# Editing a nanobody against the nucleoid-associated protein AKJ08_0076

The target was the bacterial nucleoid-associated protein AKJ08_0076.

Target sequence: MPGFDYNTLMRQVRKMQEEAAKKKEELAATVRVEGKAGDGLVVATVNGVREVVALKIDPKAVDPSDVSMLEDLIIAAVNQAMQEAKVKEDAEMGKLTGGIKIPGLTM

Starting nanobody, numbered sequentially rather than by an antibody scheme: QVQLVESGGGLVQAGGSLRLSCAASGILFRFYDMAWYRQDPGKQRALVARISSGGSINYDDSVKGRFTISRDNAKNTVHLQMNSLKPEDTAVYYCNAQGEVRGRQYWGQGTQVTVSS

Modelled complex:
Amino acid sequence: MPGFDYNTLMRQVRKMQEEAAKKKEELAATVRVEGKAGDGLVVATVNGVREVVALKIDPKAVDPSDVSMLEDLIIAAVNQAMQEAKVKEDAEMGKLTGGIKIPGLTM
Amino acid sequence: QVQLVESGGGLVQAGGSLRLSCAASGILFRFYDMAWYRQDPGKQRALVARISSGGSINYDDSVKGRFTISRDNAKNTVHLQMNSLKPEDTAVYYCNAQGEVRGRQYWGQGTQVTVSS
């Protein structure tokens, strides 16, 4: 095929992979998303690549006789934060790729 | 230790009233959906009334306008005001607590309600 240059294509793919990796580092460092449960008594914070970075629990959410409720509130707060962070991460990665999925750029 | 203790059941004539109470301990009560269920012999427990942790209320169609569910988060209690009782309301009534997130359930021992003609 005239005009096809494998080396040029592979260089473009490598550049996109490098840009995606830098973007993920940026999202991890700069983006924070909170999830809340129990009237805000449990707050989870995740970063832009969906790593949990903080968990804040008000003593009013803690009762030694009902540890199961605390577990449920933590799960709810974390899952809320994870879902919102996923939306943000997908949007930022979509801008980089124009909505095209590229091998090695998925989480 | 989670405990749900019902009271207020008994024998009443048709057209009468009863007030069921359920005292909860060992749970963070305000984060539980509270409900009353009834059980007829040989059947599964059936929902009568539910009051969510946020205060939303749902009734079975057969009791709408006759029964009122309420909760008191300061006292860790849920109540069922049963008016205009009919013989078909005769059953064992159970208090139920269900966690709003993962649906963990706790049950009381039940209280007998008997409505005579």
């Amino acid at each position: 095929m005239p005009g096809f240059d494998y080396n040029t294509l592979m260089r473009q793919v490598r550049k996109m992979q490098e840009e995606a990796a830098k973007k993920k580092e940026e999202l991890a460092a700069t983006v924070r998303v909170e999830g809340k449960a129990g009237d805000g008594l449990v707050v989870a914070t995740v970063n832009g690549v969906r790593e949990v970075v903080a968990l804040k629990i008000d003593p009013k959410a803690v009762d030694p006789s009902d540890v199961s409720m605390l577990e449920d509130l933590i799960i709810a707060a974390v899952n809320q934060a994870m879902q919102e962070a996923k939306v943000k991460e997908d949007a930022e990665m979509g801008k980089l790729t124009g909505g095209i999925k590229i091998p090695g750029l998925t989480m | 230790q989670v405990q749900l203790v019902e009271s207020g059941g008994g024998l009443v004539q048709a057209g009468g009233s009863l007030r069921l109470s359920c005292a909860a301990s060992g749970i963070l009560f305000r984060f539980y959906d509270m409900a009353w269920y009834r059980q007829d012999p040989g059947k599964q427990r059936a929902l009568v009334a539910r009051i969510s942790s946020g205060g939303s209320i749902n009734y079975d169609d057969s009791v709408k306008g006759r029964f009122t569910i309420s909760r008191d988060n300061a006292k860790n209690t849920v109540h069922l005001q049963m008016n205009s009782l009919k013989p078909e309301d005769t059953a064992v009534y159970y208090c139920n607590a269900q966690g709003e997130v993962r649906g963990r359930q706790y049950w009381g021992q039940g209280t007998q309600v008997t409505v005579s003609s």

All structures and binding outcomes here were estimated by computation, and none has been measured.

## S53E

Carrying S53E, the complex appeared more stable in the prediction than that of the starting design. The start could not be placed reliably on the target, and the binder's new E53, in CDR2, made no consistent contact with it, so the contacts did not explain the gain. This variant became the running best.

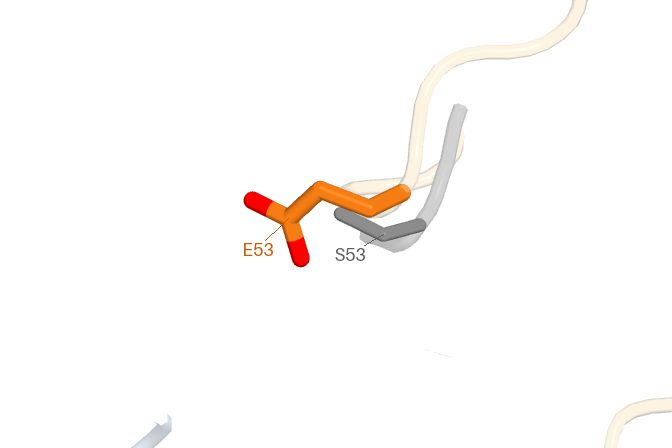
S53E, with the old side chain in gray and the new in orange; target residues, blue in these close-ups, are too distant to be drawn here. Here and below, any dashes link polar atoms that lie close in one sampled model; the text follows the consensus of the predictions, so the two can differ.

## R104H

Following R104H, the complex showed greatly improved predicted binding. In the binder's CDR3, R104 had rested against the target's S68 and hydrogen-bonded to it. H104 still lay against S68, but also touched M69 and hydrogen-bonded to D72, while the binder's L28 gained contact with the target's A61. The compact ring probably fitted this helical surface better than a long, flexible arginine. The edit was carried forward with S53E.

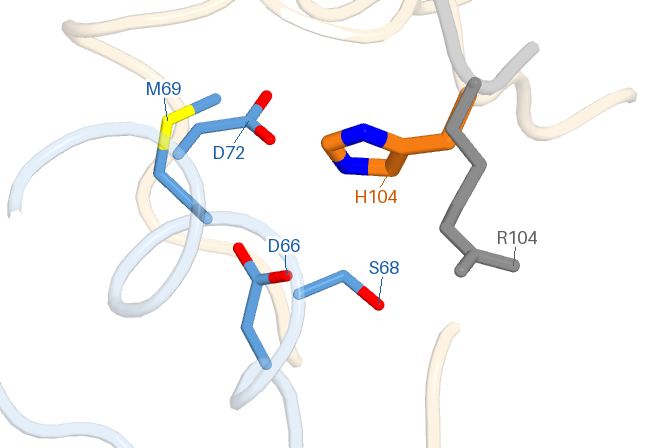
R104H beside the target's D66, S68, M69 and D72.

## L28V

The L28V variant probably bound the target far worse than the running best. The binder's L28, in CDR1, had nestled against the target's A61, D63 and M69, with a backbone hydrogen bond to D66. Valine left no reliable model of the complex. It is also hydrophobic, but is shorter and branches nearer the backbone, so it may have failed to fill the same space. Leucine stayed.

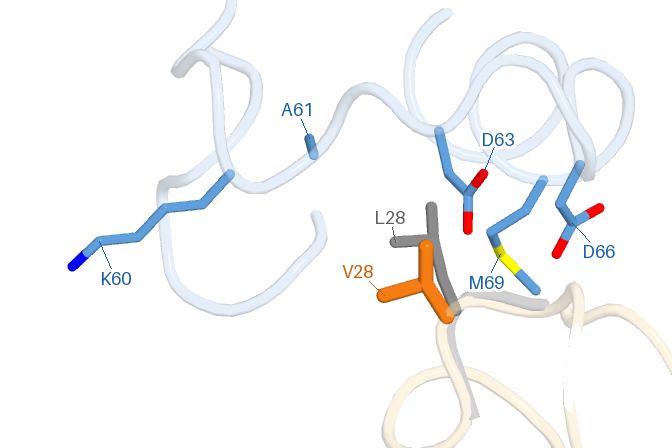
L28V beside the target's K60, A61, D63, D66 and M69.

## F31M

In comparison to the running best, the binder carrying F31M showed a large loss of predicted affinity. Its CDR1 residue F31 had covered the target's G38, L41, M69 and L73. Methionine no longer reached L41, and the binder's L28 lost contact with D63. A new hydrogen bond from the binder's R30 to the G38 backbone did not compensate. This nonpolar patch seemed to favor a broad, rigid ring, and F31 was retained.

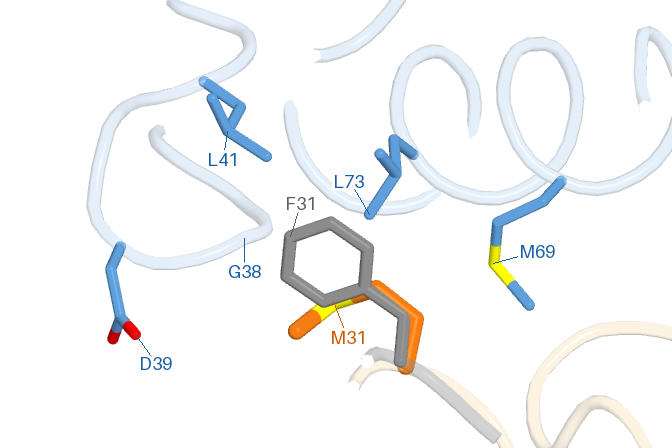
F31M beside the target's G38, D39, L41, M69 and L73.

## R102F

With R102F, the binder was predicted to hold the target much more loosely. R102, in CDR3, had formed salt bridges with the target's E71 and D72, hydrogen-bonded to the S68 backbone and lain against D72 and I75. Phenylalanine offers neither charge nor side-chain hydrogen bonds, a likely mismatch for this acidic helix. The variant had no dependable binding geometry and was dropped.

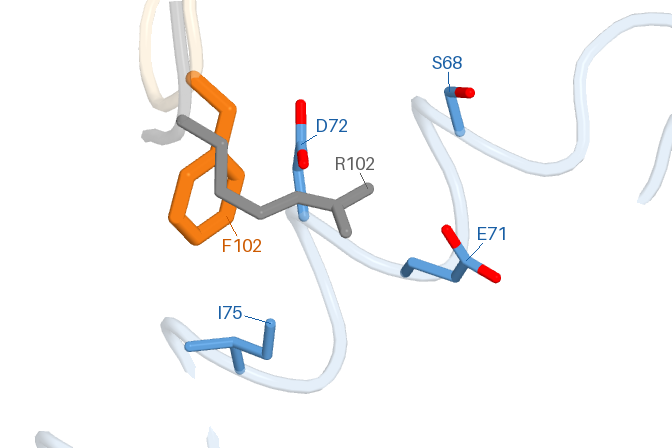
R102F beside the target's S68, E71, D72 and I75.

## R102N

Carrying R102N, the modelled complex appeared far less stable than the running best. Asparagine can donate hydrogen bonds, but it is short and neutral and cannot reproduce arginine's salt bridges to the target's E71 and D72. No convincing placement emerged, suggesting that polarity alone was insufficient. Arginine stayed.

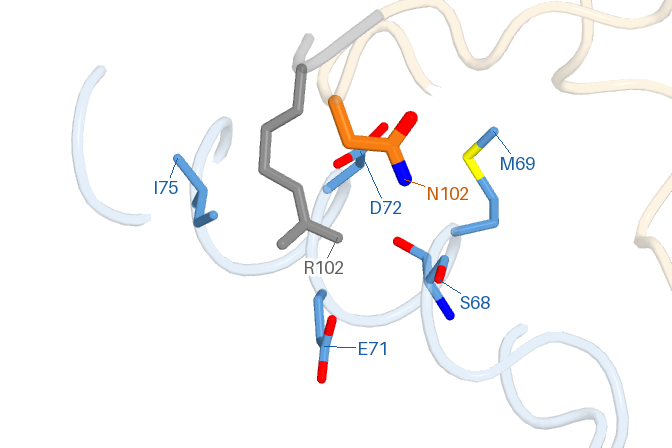
R102N, laid onto the earlier design's pose, beside the target's S68, M69, E71, D72 and I75.

## L28F

Following L28F, the complex showed impaired predicted binding. The ring kept leucine's contacts and also touched the target's D66, and the binder's R102 and H104 gained hydrogen bonds to S68. Elsewhere in CDR1, however, G26 lost its backbone hydrogen bond to the target's S65, I27 left D66, and F31 left L41. The larger side chain may have unsettled its neighbors, and it was not kept.

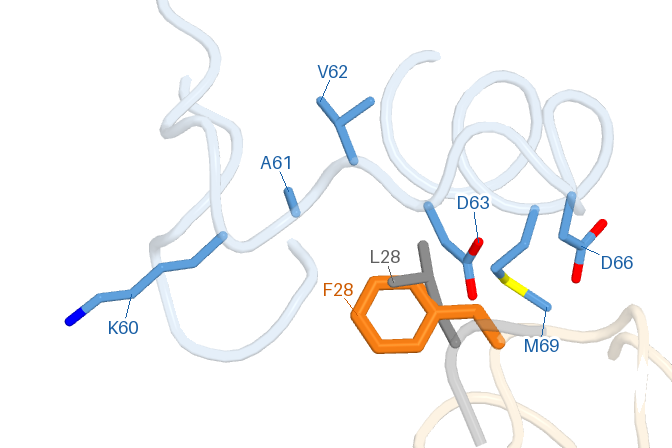
L28F beside the target's K60, A61, V62, D63, D66 and M69.

## R102K

The R102K variant was predicted to bind far worse than the running best. Lysine preserved the positive charge, yet the binder could no longer be positioned with confidence. Arginine's flat guanidinium group donates hydrogen bonds across a wider span, which probably helped it engage the target's E71, D72 and S68 backbone together. Charge alone did not suffice, and R102 remained.

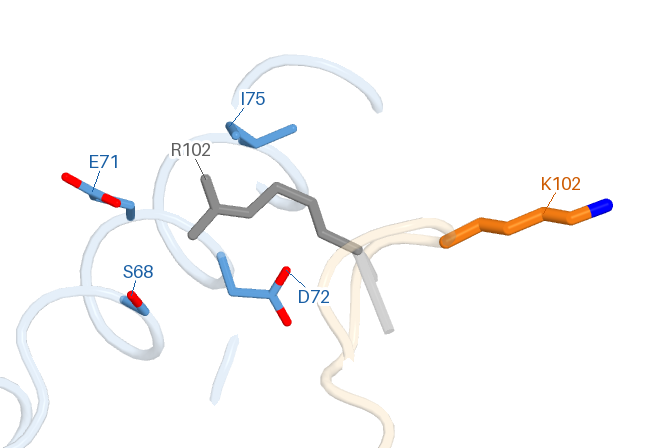
R102K beside the target's S68, E71, D72 and I75.

## L28S

Compared with the running best, the binder carrying L28S showed a loss of computed affinity. Serine kept the backbone hydrogen bond and touched the target's D66 and M69, but no longer met A61 or D63. As with L28F, the binder's G26, I27 and F31 lost their respective contacts with S65, D66 and L41.

The binder's F31 picked up A61 and its R102 gained a hydrogen bond to S68, but its E53 came near the target's D39, a potentially repulsive pairing. Leucine seemed to seat the loop better and was retained.

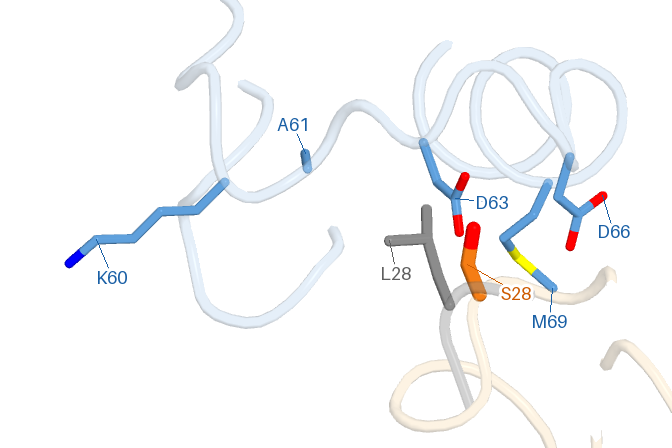
L28S beside the target's K60, A61, D63, D66 and M69.

## L28Y

As for L28Y, the prediction was a much looser hold on the target. No trustworthy complex replaced the one in which leucine met the target's A61, D63 and M69. Tyrosine adds a hydroxyl to the ring that had already fared poorly in L28F, and the extra length and polarity may have been harder still to accommodate. The edit was discarded.

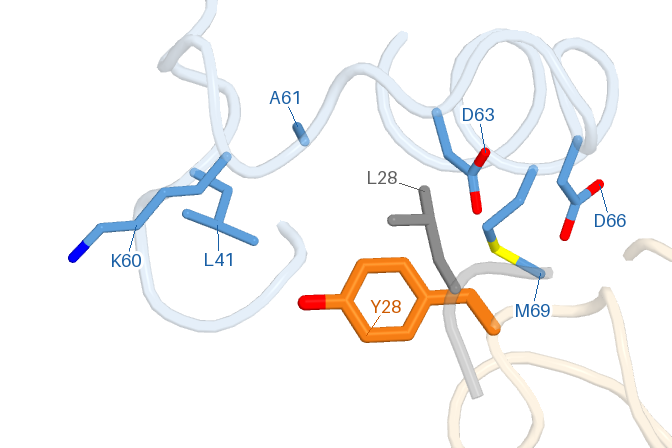
L28Y beside the target's L41, K60, A61, D63, D66 and M69.

## R30K

Carrying R30K, the complex appeared about as stable as the running best in the prediction. At this CDR1 position, both arginine and lysine formed a salt bridge with D39 in a target loop. Unlike position 102, this simple charge pair seemed to accept either basic side chain. With no clear gain, R30 stayed.

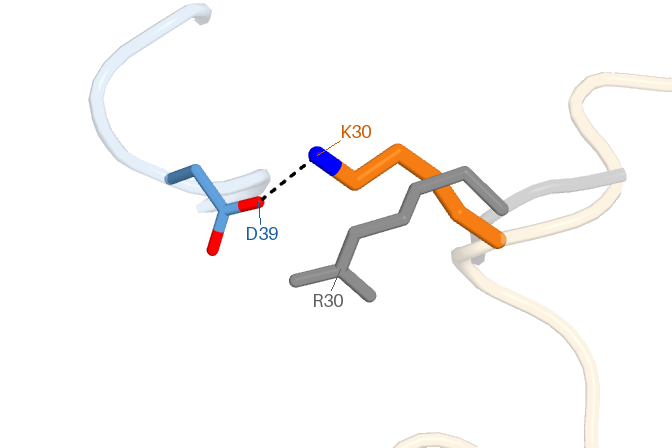
R30K beside the target's D39.

## R102Y

Following R102Y, the complex showed severely impaired predicted binding, and the binder's placement became uncertain. Tyrosine combines length with a hydrogen-bonding tip, but it is uncharged and bulky. It probably could not replace arginine's pairing with the target's E71 and D72, and the running best was unchanged.

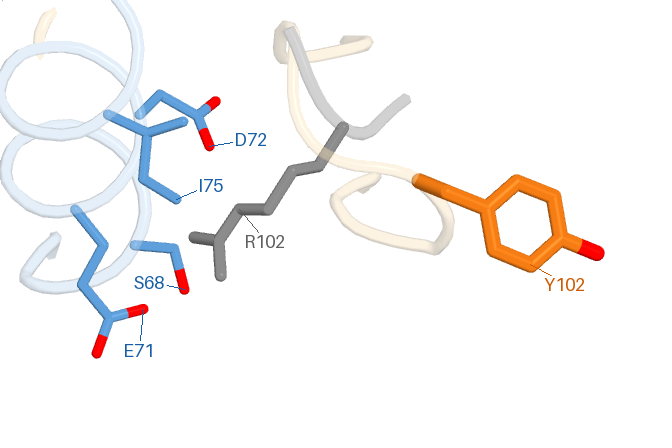
R102Y beside the target's S68, E71, D72 and I75.

## V101I

The V101I variant probably bound the target about as well as the running best. The binder's V101, in CDR3, had leaned on the target's D72 and I75. Isoleucine did the same and extended to A76, farther along the helix. The added nonpolar contact brought no evident benefit, so valine was kept.

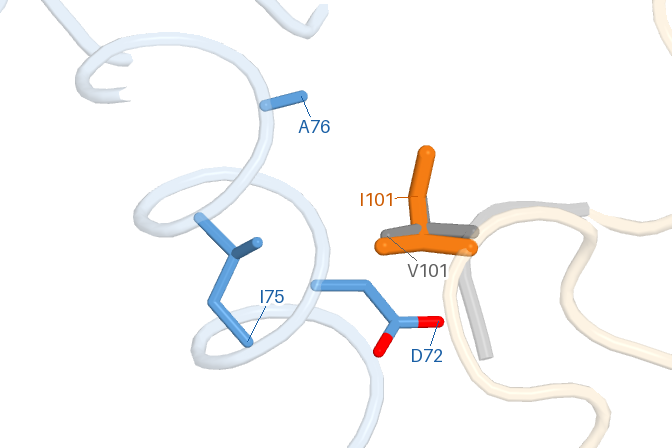
V101I beside the target's D72, I75 and A76.

## L28G

Relative to the running best, the binder carrying L28G showed a steep loss of predicted affinity, with no reliable bound arrangement. Glycine removes the side chain that had met the target's A61, D63 and M69, and it makes the backbone more flexible. Either effect could have loosened CDR1. Leucine remained.

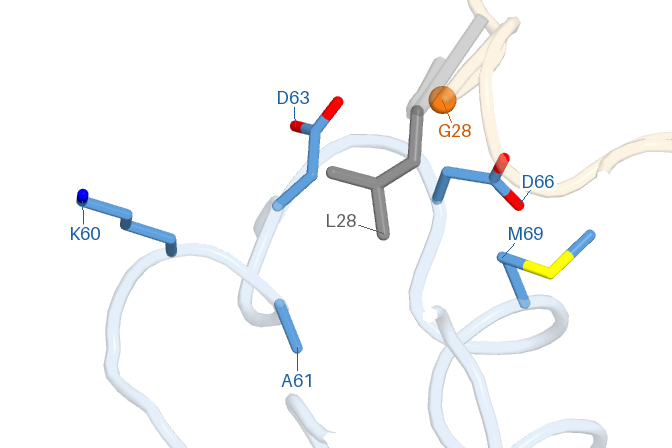
L28G beside the target's K60, A61, D63, D66 and M69.

## R102S

With R102S, the binder was expected to hold the target more loosely. Serine hydrogen-bonded to the target's D72 through both backbone and side chain, but the salt bridges and the contacts with S68 and I75 were gone. Its small size and link to D72 may explain why it cost less than the other replacements here. It was still not carried forward.

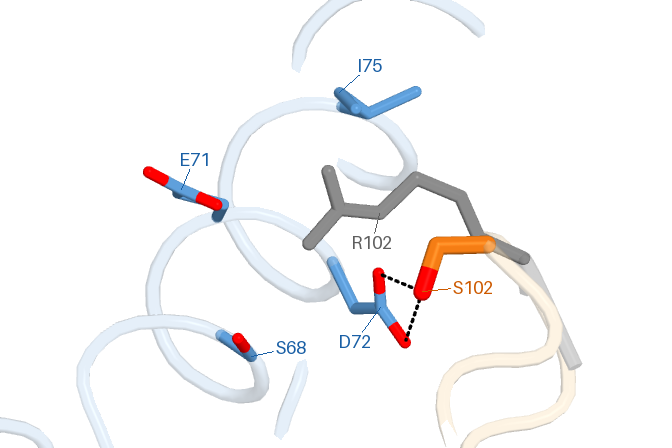
R102S beside the target's S68, E71, D72 and I75.

## G26S

Carrying G26S, the modelled complex appeared more stable than the running best. The binder's G26, in CDR1, had made a backbone hydrogen bond to the target's S65. Serine instead sat against D66 and hydrogen-bonded to it, a natural pairing of hydroxyl and carboxylate. The binder's framework residues Q1 and V2 gained backbone-to-backbone hydrogen bonds with S65, and V2 also touched D66.

In exchange, the binder's I27 lost contact with D66, and its L28 lost both its D63 contact and its backbone bond to D66. The new grip on this target loop apparently outweighed those losses. G26S joined S53E and R104H in the running best.

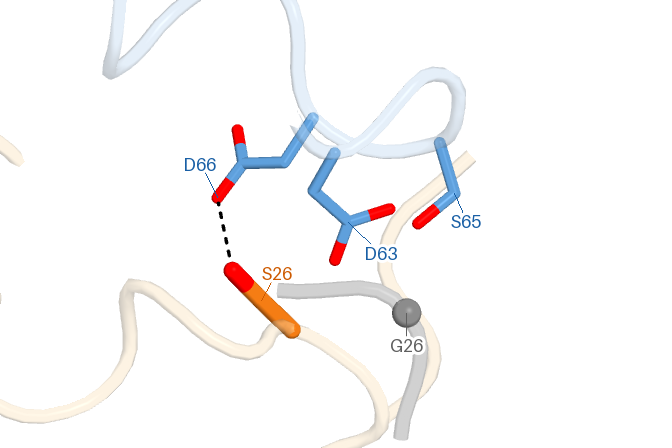
G26S beside the target's D63, S65 and D66.

## G99R

Following G99R, the complex showed sharply impaired predicted binding. The binder's G99, in CDR3, had only grazed the target's M69 and D72. Arginine pressed against both but formed no salt bridge, despite the nearby acid. The binder's H104 lost contact with S68, and its V2 lost its hold on S65 and D66. The added bulk probably disturbed the wider fit, so glycine stayed.

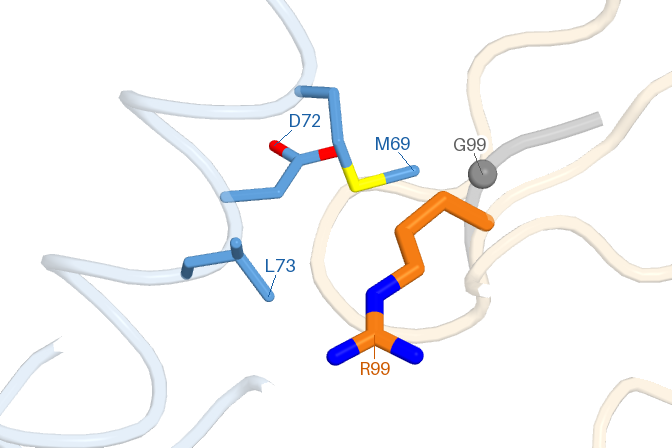
G99R beside the target's M69, D72 and L73.

## Y32F

The Y32F variant probably bound the target far worse than the running best. The binder's Y32, in CDR1, had lain against the target's D66 and M69 and hydrogen-bonded to D66. Phenylalanine lacks only the hydroxyl, yet no credible complex was obtained. That pointed to the hydrogen bond as an important anchor, and tyrosine was retained.

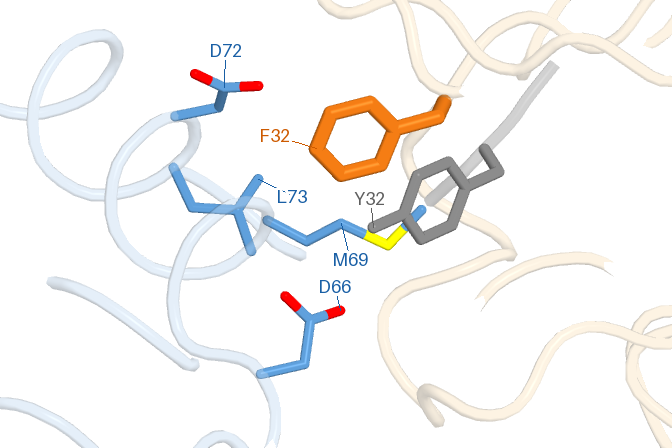
Y32F beside the target's D66, M69, D72 and L73.

## V101L

In comparison to the running best, the binder carrying V101L showed essentially no change in predicted affinity. Leucine touched the target's D72 and I75 just as valine had. Together with V101I, this suggested that the position tolerated several aliphatic shapes. Valine stayed.

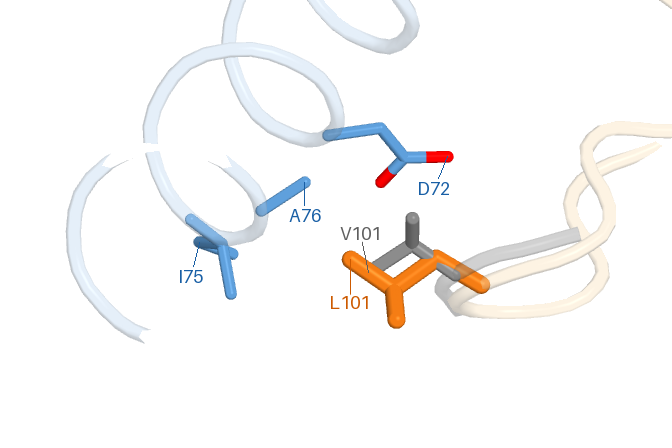
V101L beside the target's D72, I75 and A76.

## The resulting design

The best design overall carried G26S+S53E+R104H. It was predicted to bind far better than the start, with a confidently modelled interface.

Its sequence: QVQLVESGGGLVQAGGSLRLSCAASSILFRFYDMAWYRQDPGKQRALVARISEGGSINYDDSVKGRFTISRDNAKNTVHLQMNSLKPEDTAVYYCNAQGEVRGHQYWGQGTQVTVSS

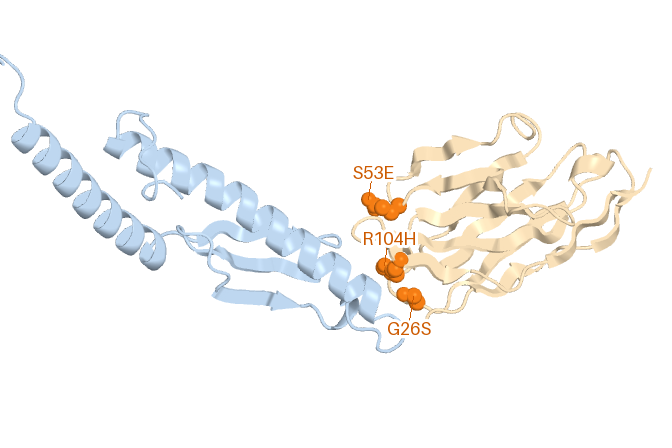
The whole final complex, with the target in pale blue, the binder in pale orange and the side chains that differ from the start as orange spheres.

## What this target wants from a binder

The predictions favored a binder that used CDR1 to cover the nonpolar surface around the target's M69. Binder position 31 preferred phenylalanine to methionine against G38, L41, M69 and L73. Position 28 preferred leucine against A61 and M69, with smaller and aromatic replacements all faring worse.

Around that surface, the models favored well-placed polar partners. The target's D66 took hydrogen bonds from the binder's Y32 and S26, while the target's S65 and D63 bonded to the backbone of the binder's N-terminus and I27, respectively. In CDR3, position 102 needed arginine for the target's E71, D72 and S68 backbone, and position 104 preferred histidine against S68, M69 and D72. E53 was also favored, although no direct contact accounted for it.

There was more freedom at binder position 30, where arginine or lysine paired with the target's D39, and at position 101, where valine, isoleucine or leucine lay against D72 and I75. The predictions argued against removing the Y32 hydroxyl, treating lysine as equivalent to R102, or crowding position 99 with arginine. Extra contacts at an edited residue were a poor guide on their own, especially when its neighbors lost theirs.